# Fitting a nanobody to a charged helix

A helix that mixes acidic, basic and oily side chains poses a chemical problem: a binder has to cover the nonpolar patches while compensating any charge that it takes out of water. Chloroplastic sirohydrochlorin ferrochelatase from flowering plants presented such a surface to a 120-residue nanobody. Nothing here was measured, and all structures and binding outcomes were computed predictions.

Target sequence: MNSVPKPALGSETSWREDFAVGDKDAVVIVDHGSRRQESNLMLNDFVEMFRAKTSYSIVEAAHMELAEPTIKDAFGKCVQQGVSRVIVSPYFLSPGRHWKQDIPALAAEASKEHSNIPYIVTAPLGLHELMVDIMNDRIKYCLRHVAGDVDECTVCAGTGKCRLYS

Starting nanobody: QVQLVESGGGMVQPGGSLRLSCAASGFTVSEYFMSWVRRAPGKGPEWVSSIPRLWGTTLYADSVKGRFTISRDNAKNTLYLQMNSLKPEDTALYYCAKVSYSSSGRTADWGQGTQVTVSS

A model of the two together, with the target as the first chain:
């Protein structure tokens, strides 16, 4: 036994064959982009989290500006993987000019460069009800830690930031 | 060159525990999104757990949540999977995986795996 095939998330045929309508869809998750590399790497991590927790087989990161890959680059990667529709999902907390104008314009240009591939631009994260649940979960956990009931969460661990200030 | 060496597998009774290790060389574990993936007999790969490099909460498949804990030791450049309350369905070849992004796209590297067998 000289080698074991490299497993990849979603690489086996059974994983992809379990998908219903939309097997030819790709998700492009878009943030603003940043000159600070740490910020751009955060989007890559989120994309991996999204891949791990959902059944979408093709997910690409993109930055609206300031960094690569761009929305145009991400569309190209999606087309190379044989998709028939691109779902552009803005990783923004609030709706604004970027969601109203910039991302739709950039997606339209990218689509034109790839034979007018169909696409959708979804709503930003915004004031989604689940965002309230996420914030409350963070608060509850940190309060339990301050009370001595649990250890620091993985984000705060080793930082000392999760404490009562006076 | 990138290498990932999984170890710590073995045979254990249901309800038992094991700690898997993934010793990495040629790269720094804390700089990458790292995952554990398993392959049960006759099945395709199944994602188990991940640890993001920054800002991230550790992630678990529903089937292992509450029983498994992913962690890393940056000084030893090693990724871990603590597996508690093991069940027969956890029997699989376990791999650690490193995810990279480059101009050529997203790639994943993994080692040869370590076998976990849960049976009486």
């Amino acid at each position: 036994m000289n080698s074991v095939p490299k497993p990849a998330l979603g690489s086996e045929t059974s994983w992809r064959e379990d998908f219903a309508v939309g097997d030819k869809d790709a998700v492009v998750i878009v943030d603003h982009g940043s000159r600070r590399q740490e910020s751009n790497l955060m989007l890559n991590d989120f994309v991996e989290m999204f891949r791990a927790k959902t059944s979408y087989s093709i997910v690409e990161a993109a930055h609206m500006e300031l960094a690569e890959p761009t929305i145009k680059d991400a569309f190209g990667k999606c087309v190379q993987q044989g998709v028939s529709r691109v779902i552009v999902s803005p990783y923004f907390l609030s709706p604004g000019r970027h969601w109203k104008q910039d991302i739709p314009a950039l997606a339209a240009e990218a689509s034109k460069e790839h034979s007018n591939i169909p696409y959708i631009v979804t709503a930003p994260l915004g004031l989604h009800e689940l965002m309230v649940d996420i914030m409350n979960d963070r608060i509850k956990y940190c309060l339990r830690h301050v009370a001595g009931d649990v250890d620091e969460c993985t984000v705060c661990a080793g930082t000392g930031k999760c404490r009562l200030y006076s | 060159q990138v290498q990932l060496v999984e170890s710590g597998g073995g045979m254990v009774q249901p309800g038992g525990s094991l700690r898997l290790s993934c010793a990495a060389s040629g790269f720094t574990v804390s700089e990458y999104f790292m995952s554990w993936v398993r392959r049960a007999p006759g099945k395709g790969p199944e994602w188990v757990s991940s640890i993001p490099r920054l800002w991230g909460t550790t992630l678990y498949a529903d089937s292992v949540k509450g029983r498994f804990t992913i962690s890393r030791d940056n000084a030893k450049n090693t990724l871990y999977l603590q597996m508690n309350s093991l069940k027969p369905e956890d029997t699989a070849l376990y791999y650690c995986a490193k995810v990279s992004y480059s101009s050529s796209g997203r790639t994943a590297d993994w080692g040869q795996g370590t076998q976990v067998t849960v049976s009486s």

Numbering is sequential along each chain and follows no antibody scheme. Each round edited the best design so far, called the reference.

## CDR2 and the helix around target Asp45

Round 1 tested Leu54Ile in the binder's CDR2, where leucine made a backbone hydrogen bond to target Asp45. Predicted engagement of the target waned, and the starting design remained the reference. The variant could not be placed reliably. Isoleucine branches close to the backbone, which may have been awkward in the loop as it then stood.

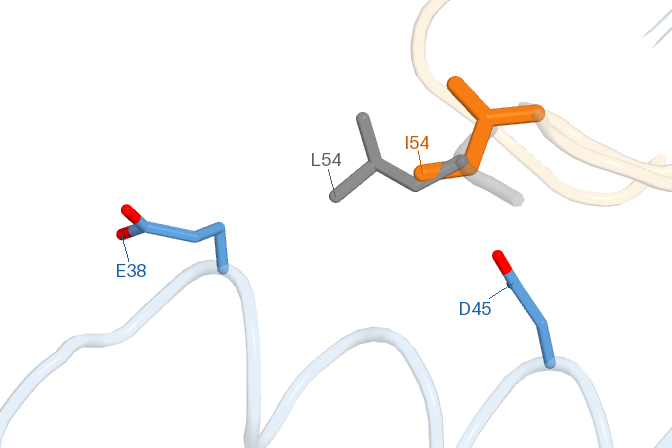
Leu54Ile is shown with the old side chain in gray, the new one in orange, and target Glu38 and Asp45 in blue. Throughout, dashed lines are the polar contacts of just the one model drawn; the text goes by what most predictions agree on, which may be fewer bonds.

Round 2 combined Arg53Lys with Asp109Trp in CDR3. Binder Arg53 lay against target Leu41 and formed a salt bridge with Asp45, while binder Asp109 had no lasting contact. The computed guess was that the pair weakened binding, so it was dropped. No dependable complex emerged. Lysine keeps the charge but may not reproduce arginine's hydrogen bonding, although either edit could have been responsible.

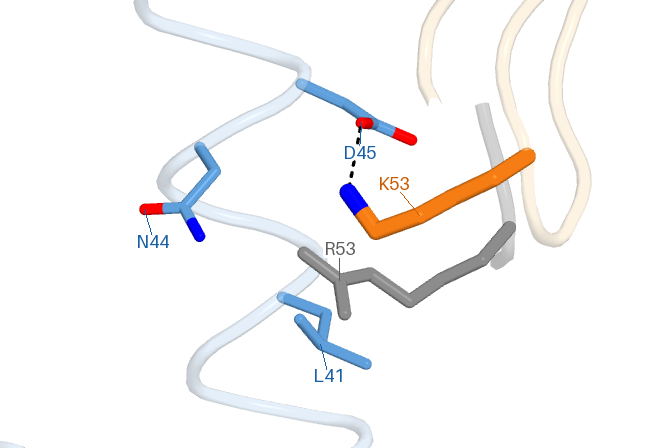
Arg53Lys is shown beside target Leu41, Asn44 and Asp45.

Round 3 tried Pro52Arg, replacing a proline that rested on target Asp45 and Met49. Given this edit, binding was expected to diminish, and proline stayed. The variant's position was uncertain, but a long side chain may have lacked room here, even with an acid nearby.

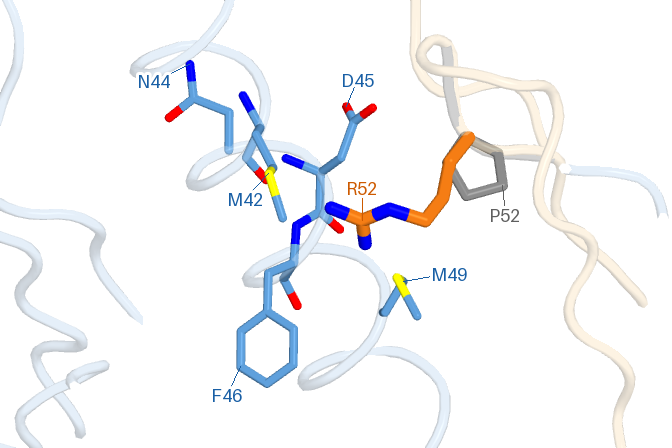
Pro52Arg is overlaid on the earlier design's pose, with target Met42, Asn44, Asp45, Phe46 and Met49.

## The loops around target Glu48, Met49 and Thr154

Round 4 paired Tyr101Asn with Arg106Thr in CDR3. The tyrosine touched target Asn44 and hydrogen-bonded to Glu48; the arginine formed a salt bridge with the same glutamate while lying against target Arg51. The variant's affinity was estimated to be lower than the reference's, and neither edit was kept. No trustworthy arrangement was found. Removing both polar partners of Glu48 was a plausible cause, but this round could not separate them.

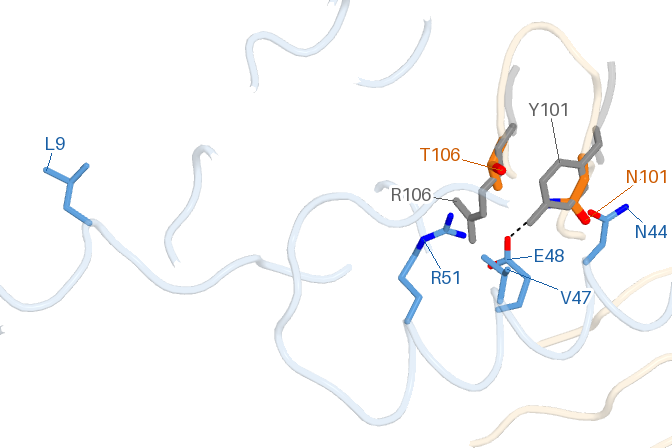
Tyr101Asn and Arg106Thr are shown with target Leu9, Asn44, Val47, Glu48 and Arg51.

Round 5 introduced Gly56His in CDR2, where glycine made a backbone hydrogen bond to Thr154 in a target loop. The computed binding call was a loss, so glycine stayed. The new contacts could not be assigned. Histidine may have crowded the target loop or resisted a backbone shape that glycine adopts easily.

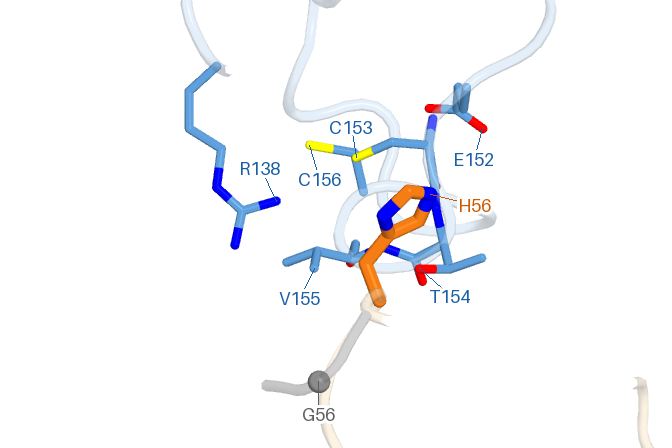
Gly56His is overlaid on the earlier design's pose, near target Arg138 and Glu152 through Cys156.

Round 6 made the single edit Tyr101Gln, at the position contacting target Asn44 and Glu48. Assessed computationally, the variant performed about like the reference, which was retained. Glutamine only grazed Asn44, and the binder shifted, losing some framework contacts with target Lys6 and Pro7. The tyrosine's hydrogen bond apparently contributed little on balance.

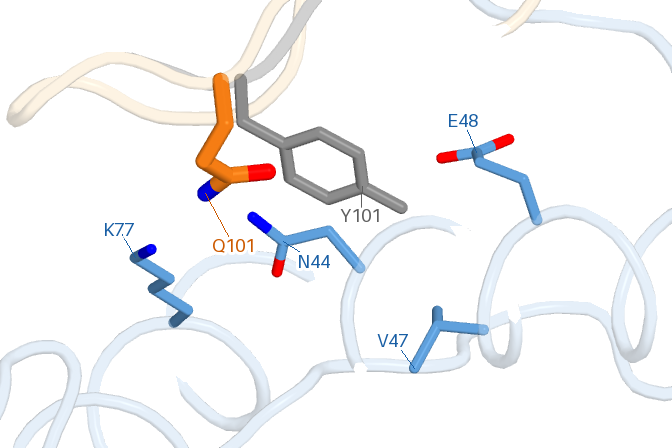
Tyr101Gln is shown with target Asn44, Val47, Glu48 and Lys77.

Round 7 tested Phe33Lys in CDR1, where the ring lay across target Asp45, Glu48 and Met49. Modelled engagement waned, and the edit was discarded. No reliable binding geometry resulted. Although lysine complements acids in charge, it probably could not replace the ring's broad packing surface.

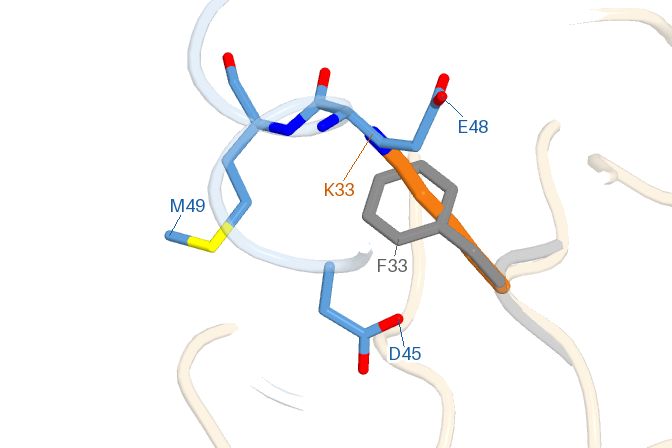
Phe33Lys is overlaid on the earlier design's pose, with target Asp45, Glu48 and Met49.

Round 8 tried Pro52Ala, again replacing the proline against target Asp45 and Met49. The prediction was that it strengthened binding greatly, and the variant became the reference. Alanine touched only Asp45, and the binder settled differently. The backbone hydrogen bond to target Thr154 passed from binder Gly56 to Trp55, which left target Met42, and binder Pro45 left target Pro7. A small residue without proline's constraining ring probably let CDR2 seat better, whereas arginine had added too much bulk.

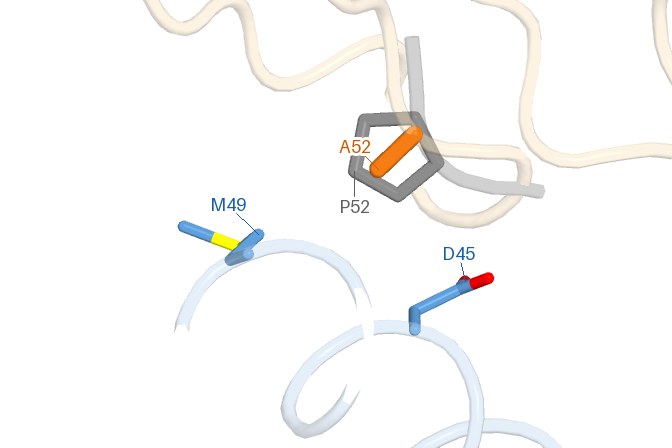
Pro52Ala is shown against target Asp45 and Met49.

Round 9 added Tyr101Thr to this reference, whose tyrosine still met target Asn44 and Glu48. Given the edit, expected binding was essentially unaltered, and tyrosine stayed. In a shifted complex, threonine merely brushed Glu48. Like glutamine, it suggested that the aromatic ring was dispensable.

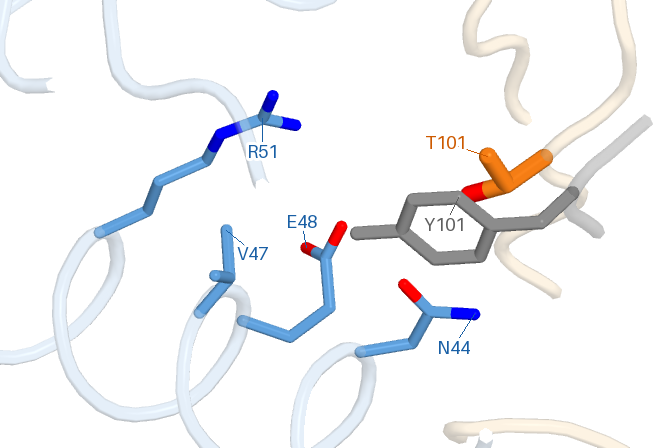
Tyr101Thr is shown with target Asn44, Val47, Glu48 and Arg51.

Round 10 tested Arg106Ala, removing both a salt bridge to target Glu48 and a like charge beside target Arg51. Affinity was estimated to be far lower than the reference's, so arginine was retained. The binder moved, and alanine scarcely reached Glu48. The arginine's salt bridge and packing seemed to outweigh any repulsion, which could also account for round 4.

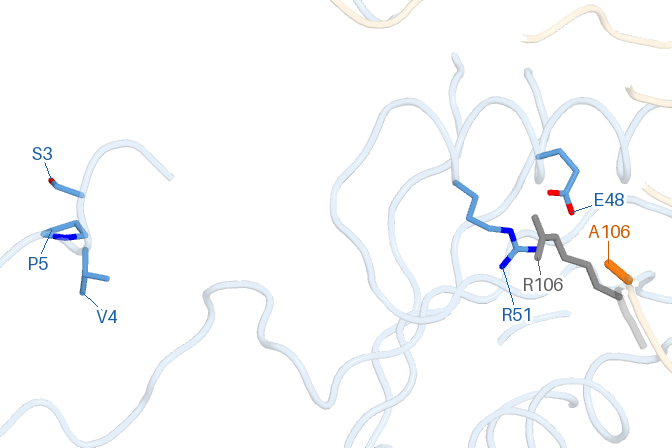
Arg106Ala is shown with target Glu48, Arg51 and Ser3 through Pro5.

## The patch around target Leu41 and Met42

Round 11 combined Arg53Tyr with Tyr101Leu. Binder Arg53 hydrogen-bonded to the backbone of target Leu41 and paired with Asp45, while binder Tyr101 contacted target Asn44 and Glu48. The predicted call was a loss, and the reference stood. In the shifted complex, the new tyrosine kept contact with Leu41 and Asp45 and made a backbone hydrogen bond to the latter, while the new leucine touched Asn44. Since position 101 had tolerated other edits, the missing salt bridge was the likelier cause, though it was not isolated.

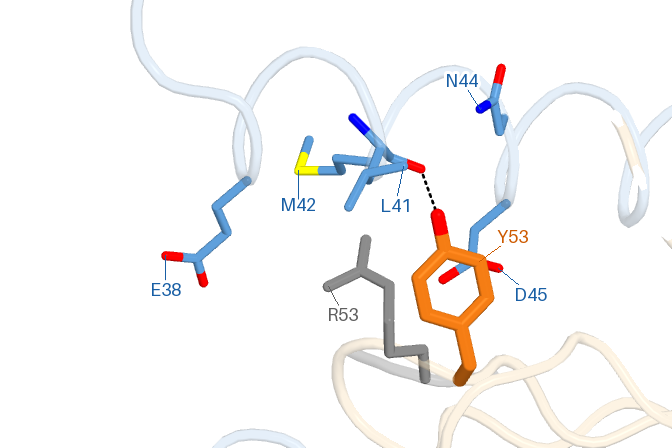
Arg53Tyr is shown with target Glu38, Leu41, Met42, Asn44 and Asp45.

Round 12 repeated Leu54Ile, now with alanine at binder position 52. Here leucine touched target Met42 besides making its backbone hydrogen bond to Asp45. The variant was predicted to outperform the reference and replaced it. As the binder adjusted, isoleucine kept that bond and nestled against target Leu41, Met42 and Asp45, while binder Trp55 regained Met42. Only Pro52Ala distinguished this background from that of round 1, so the loop's altered seating probably accommodated the branched side chain.

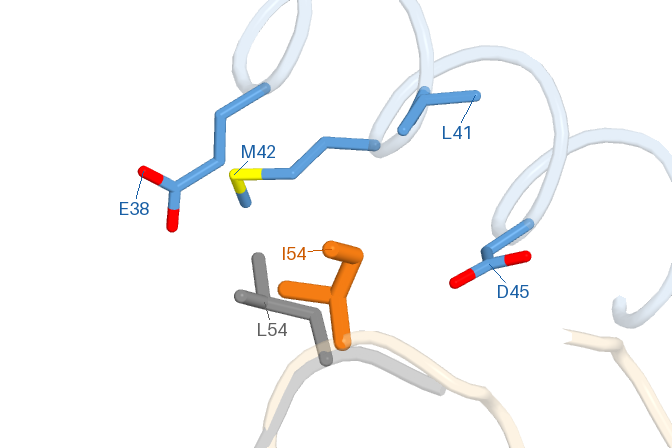
Leu54Ile is shown with target Glu38, Leu41, Met42 and Asp45.

Round 13 joined Ile54Phe to Ala108Val in CDR3. The isoleucine covered target Leu41, Met42 and Asp45, whereas the alanine had no persistent contact. Predicted engagement intensified, and both edits entered the reference. With the binder repositioned, phenylalanine preserved the isoleucine's contacts and extended to target Glu38; valine found no regular partner. Wider coverage by the ring was a reasonable explanation, but an indirect contribution from valine could not be excluded.

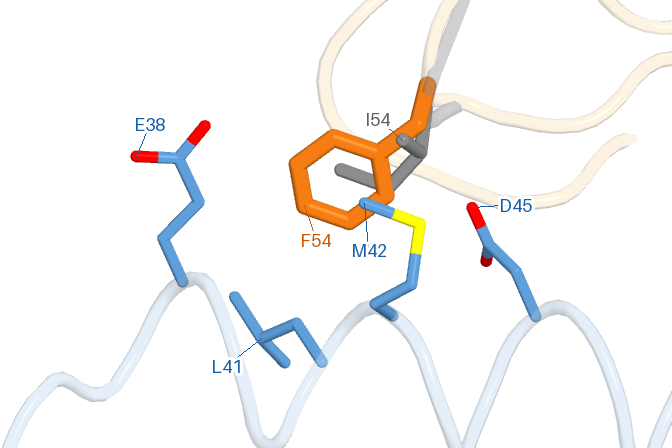
Ile54Phe is shown with target Glu38, Leu41, Met42 and Asp45.

## Nonpolar side chains beside target Glu48

Round 14 tested Phe33Val, replacing the ring that spanned target Asp45, Glu48 and Met49. The computed guess was that it weakened binding greatly, and phenylalanine stayed. Valine reached the acids but not Met49. The binder shifted: its Tyr101 and Arg106 lost packing against Glu48, its Trp55 lost the bond to target Thr154, and CDR3 picked up target Glu60, Ala61 and Glu68. Together with the lysine result, this suggested that the ring helped position the whole interface.

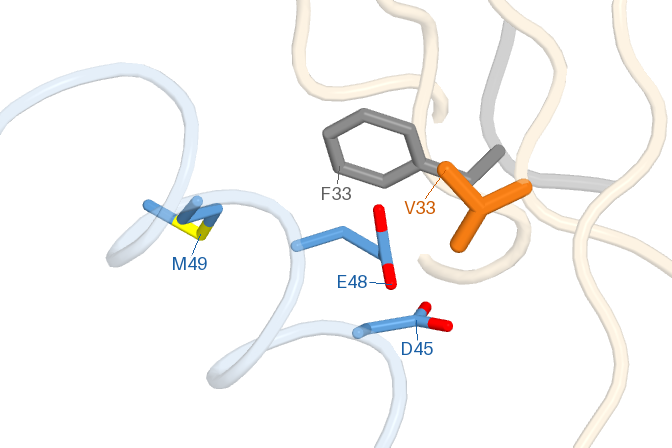
Phe33Val is shown against target Asp45, Glu48 and Met49.

Round 15 tried Val99Ala in CDR3, where valine leaned on target Glu48. Given this edit, binding was expected to be about the same, and valine was kept. Alanine still touched Glu48. In the shifted complex, binder Tyr101 gained target Val47, Ala61 and Pro69, while binder Arg106 lost packing against Glu48 and binder Asp62 lost a salt bridge to target Lys53. These changes may have offset one another.

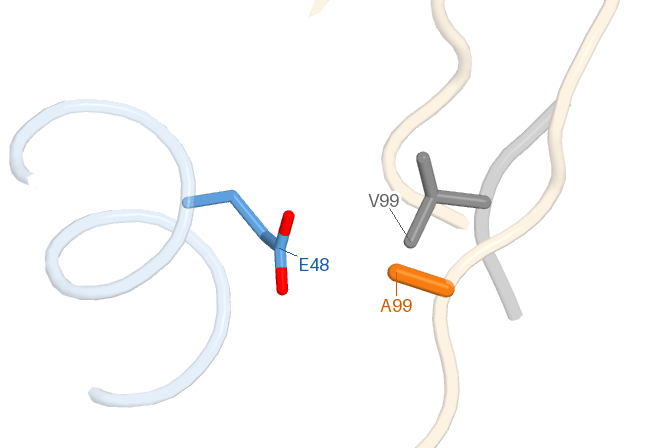
Val99Ala is shown beside target Glu48.

## The interface as a whole

The best design came from round 13. It carried Pro52Ala, Leu54Phe and Ala108Val relative to the start, was predicted to bind far better, and had a confidently modelled interface.

Its sequence: QVQLVESGGGMVQPGGSLRLSCAASGFTVSEYFMSWVRRAPGKGPEWVSSIARFWGTTLYADSVKGRFTISRDNAKNTLYLQMNSLKPEDTALYYCAKVSYSSSGRTVDWGQGTQVTVSS

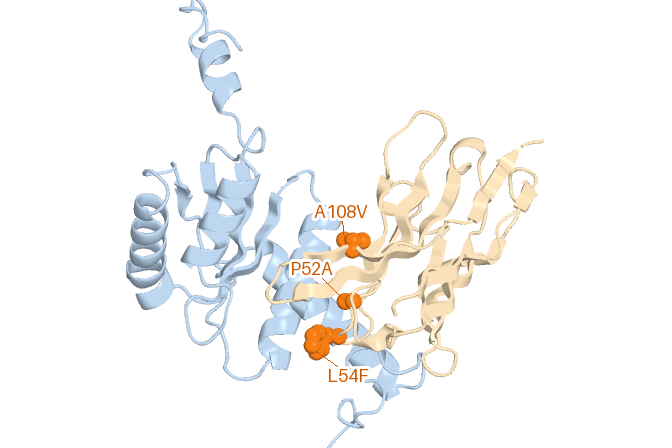
The whole final complex is shown with the target in pale blue, the binder in pale orange, and side chains that differ from the start as orange spheres.

The predictions favored arginines at binder positions 53 and 106, paired with target Asp45 and Glu48, with the cleaner evidence at 106. They also favored phenylalanine at binder position 33, reaching across those acids to target Met49. CDR2 did best with small residues at 52 and 56 and, once alanine occupied 52, a large hydrophobe at 54 over target Leu41 and Met42. Binder Trp47, Leu59, Tyr60 and Asp62 met target Lys53, and binder Trp55 joined the helix to the target's Thr154 loop, but none of these was varied. Binder positions 99 and 101 tolerated smaller side chains.

The predictions argued against shortening binder Arg106, shrinking Phe33, adding bulk at 52 or 56, or placing a positive charge at 33 or 52 merely because target acids lay nearby.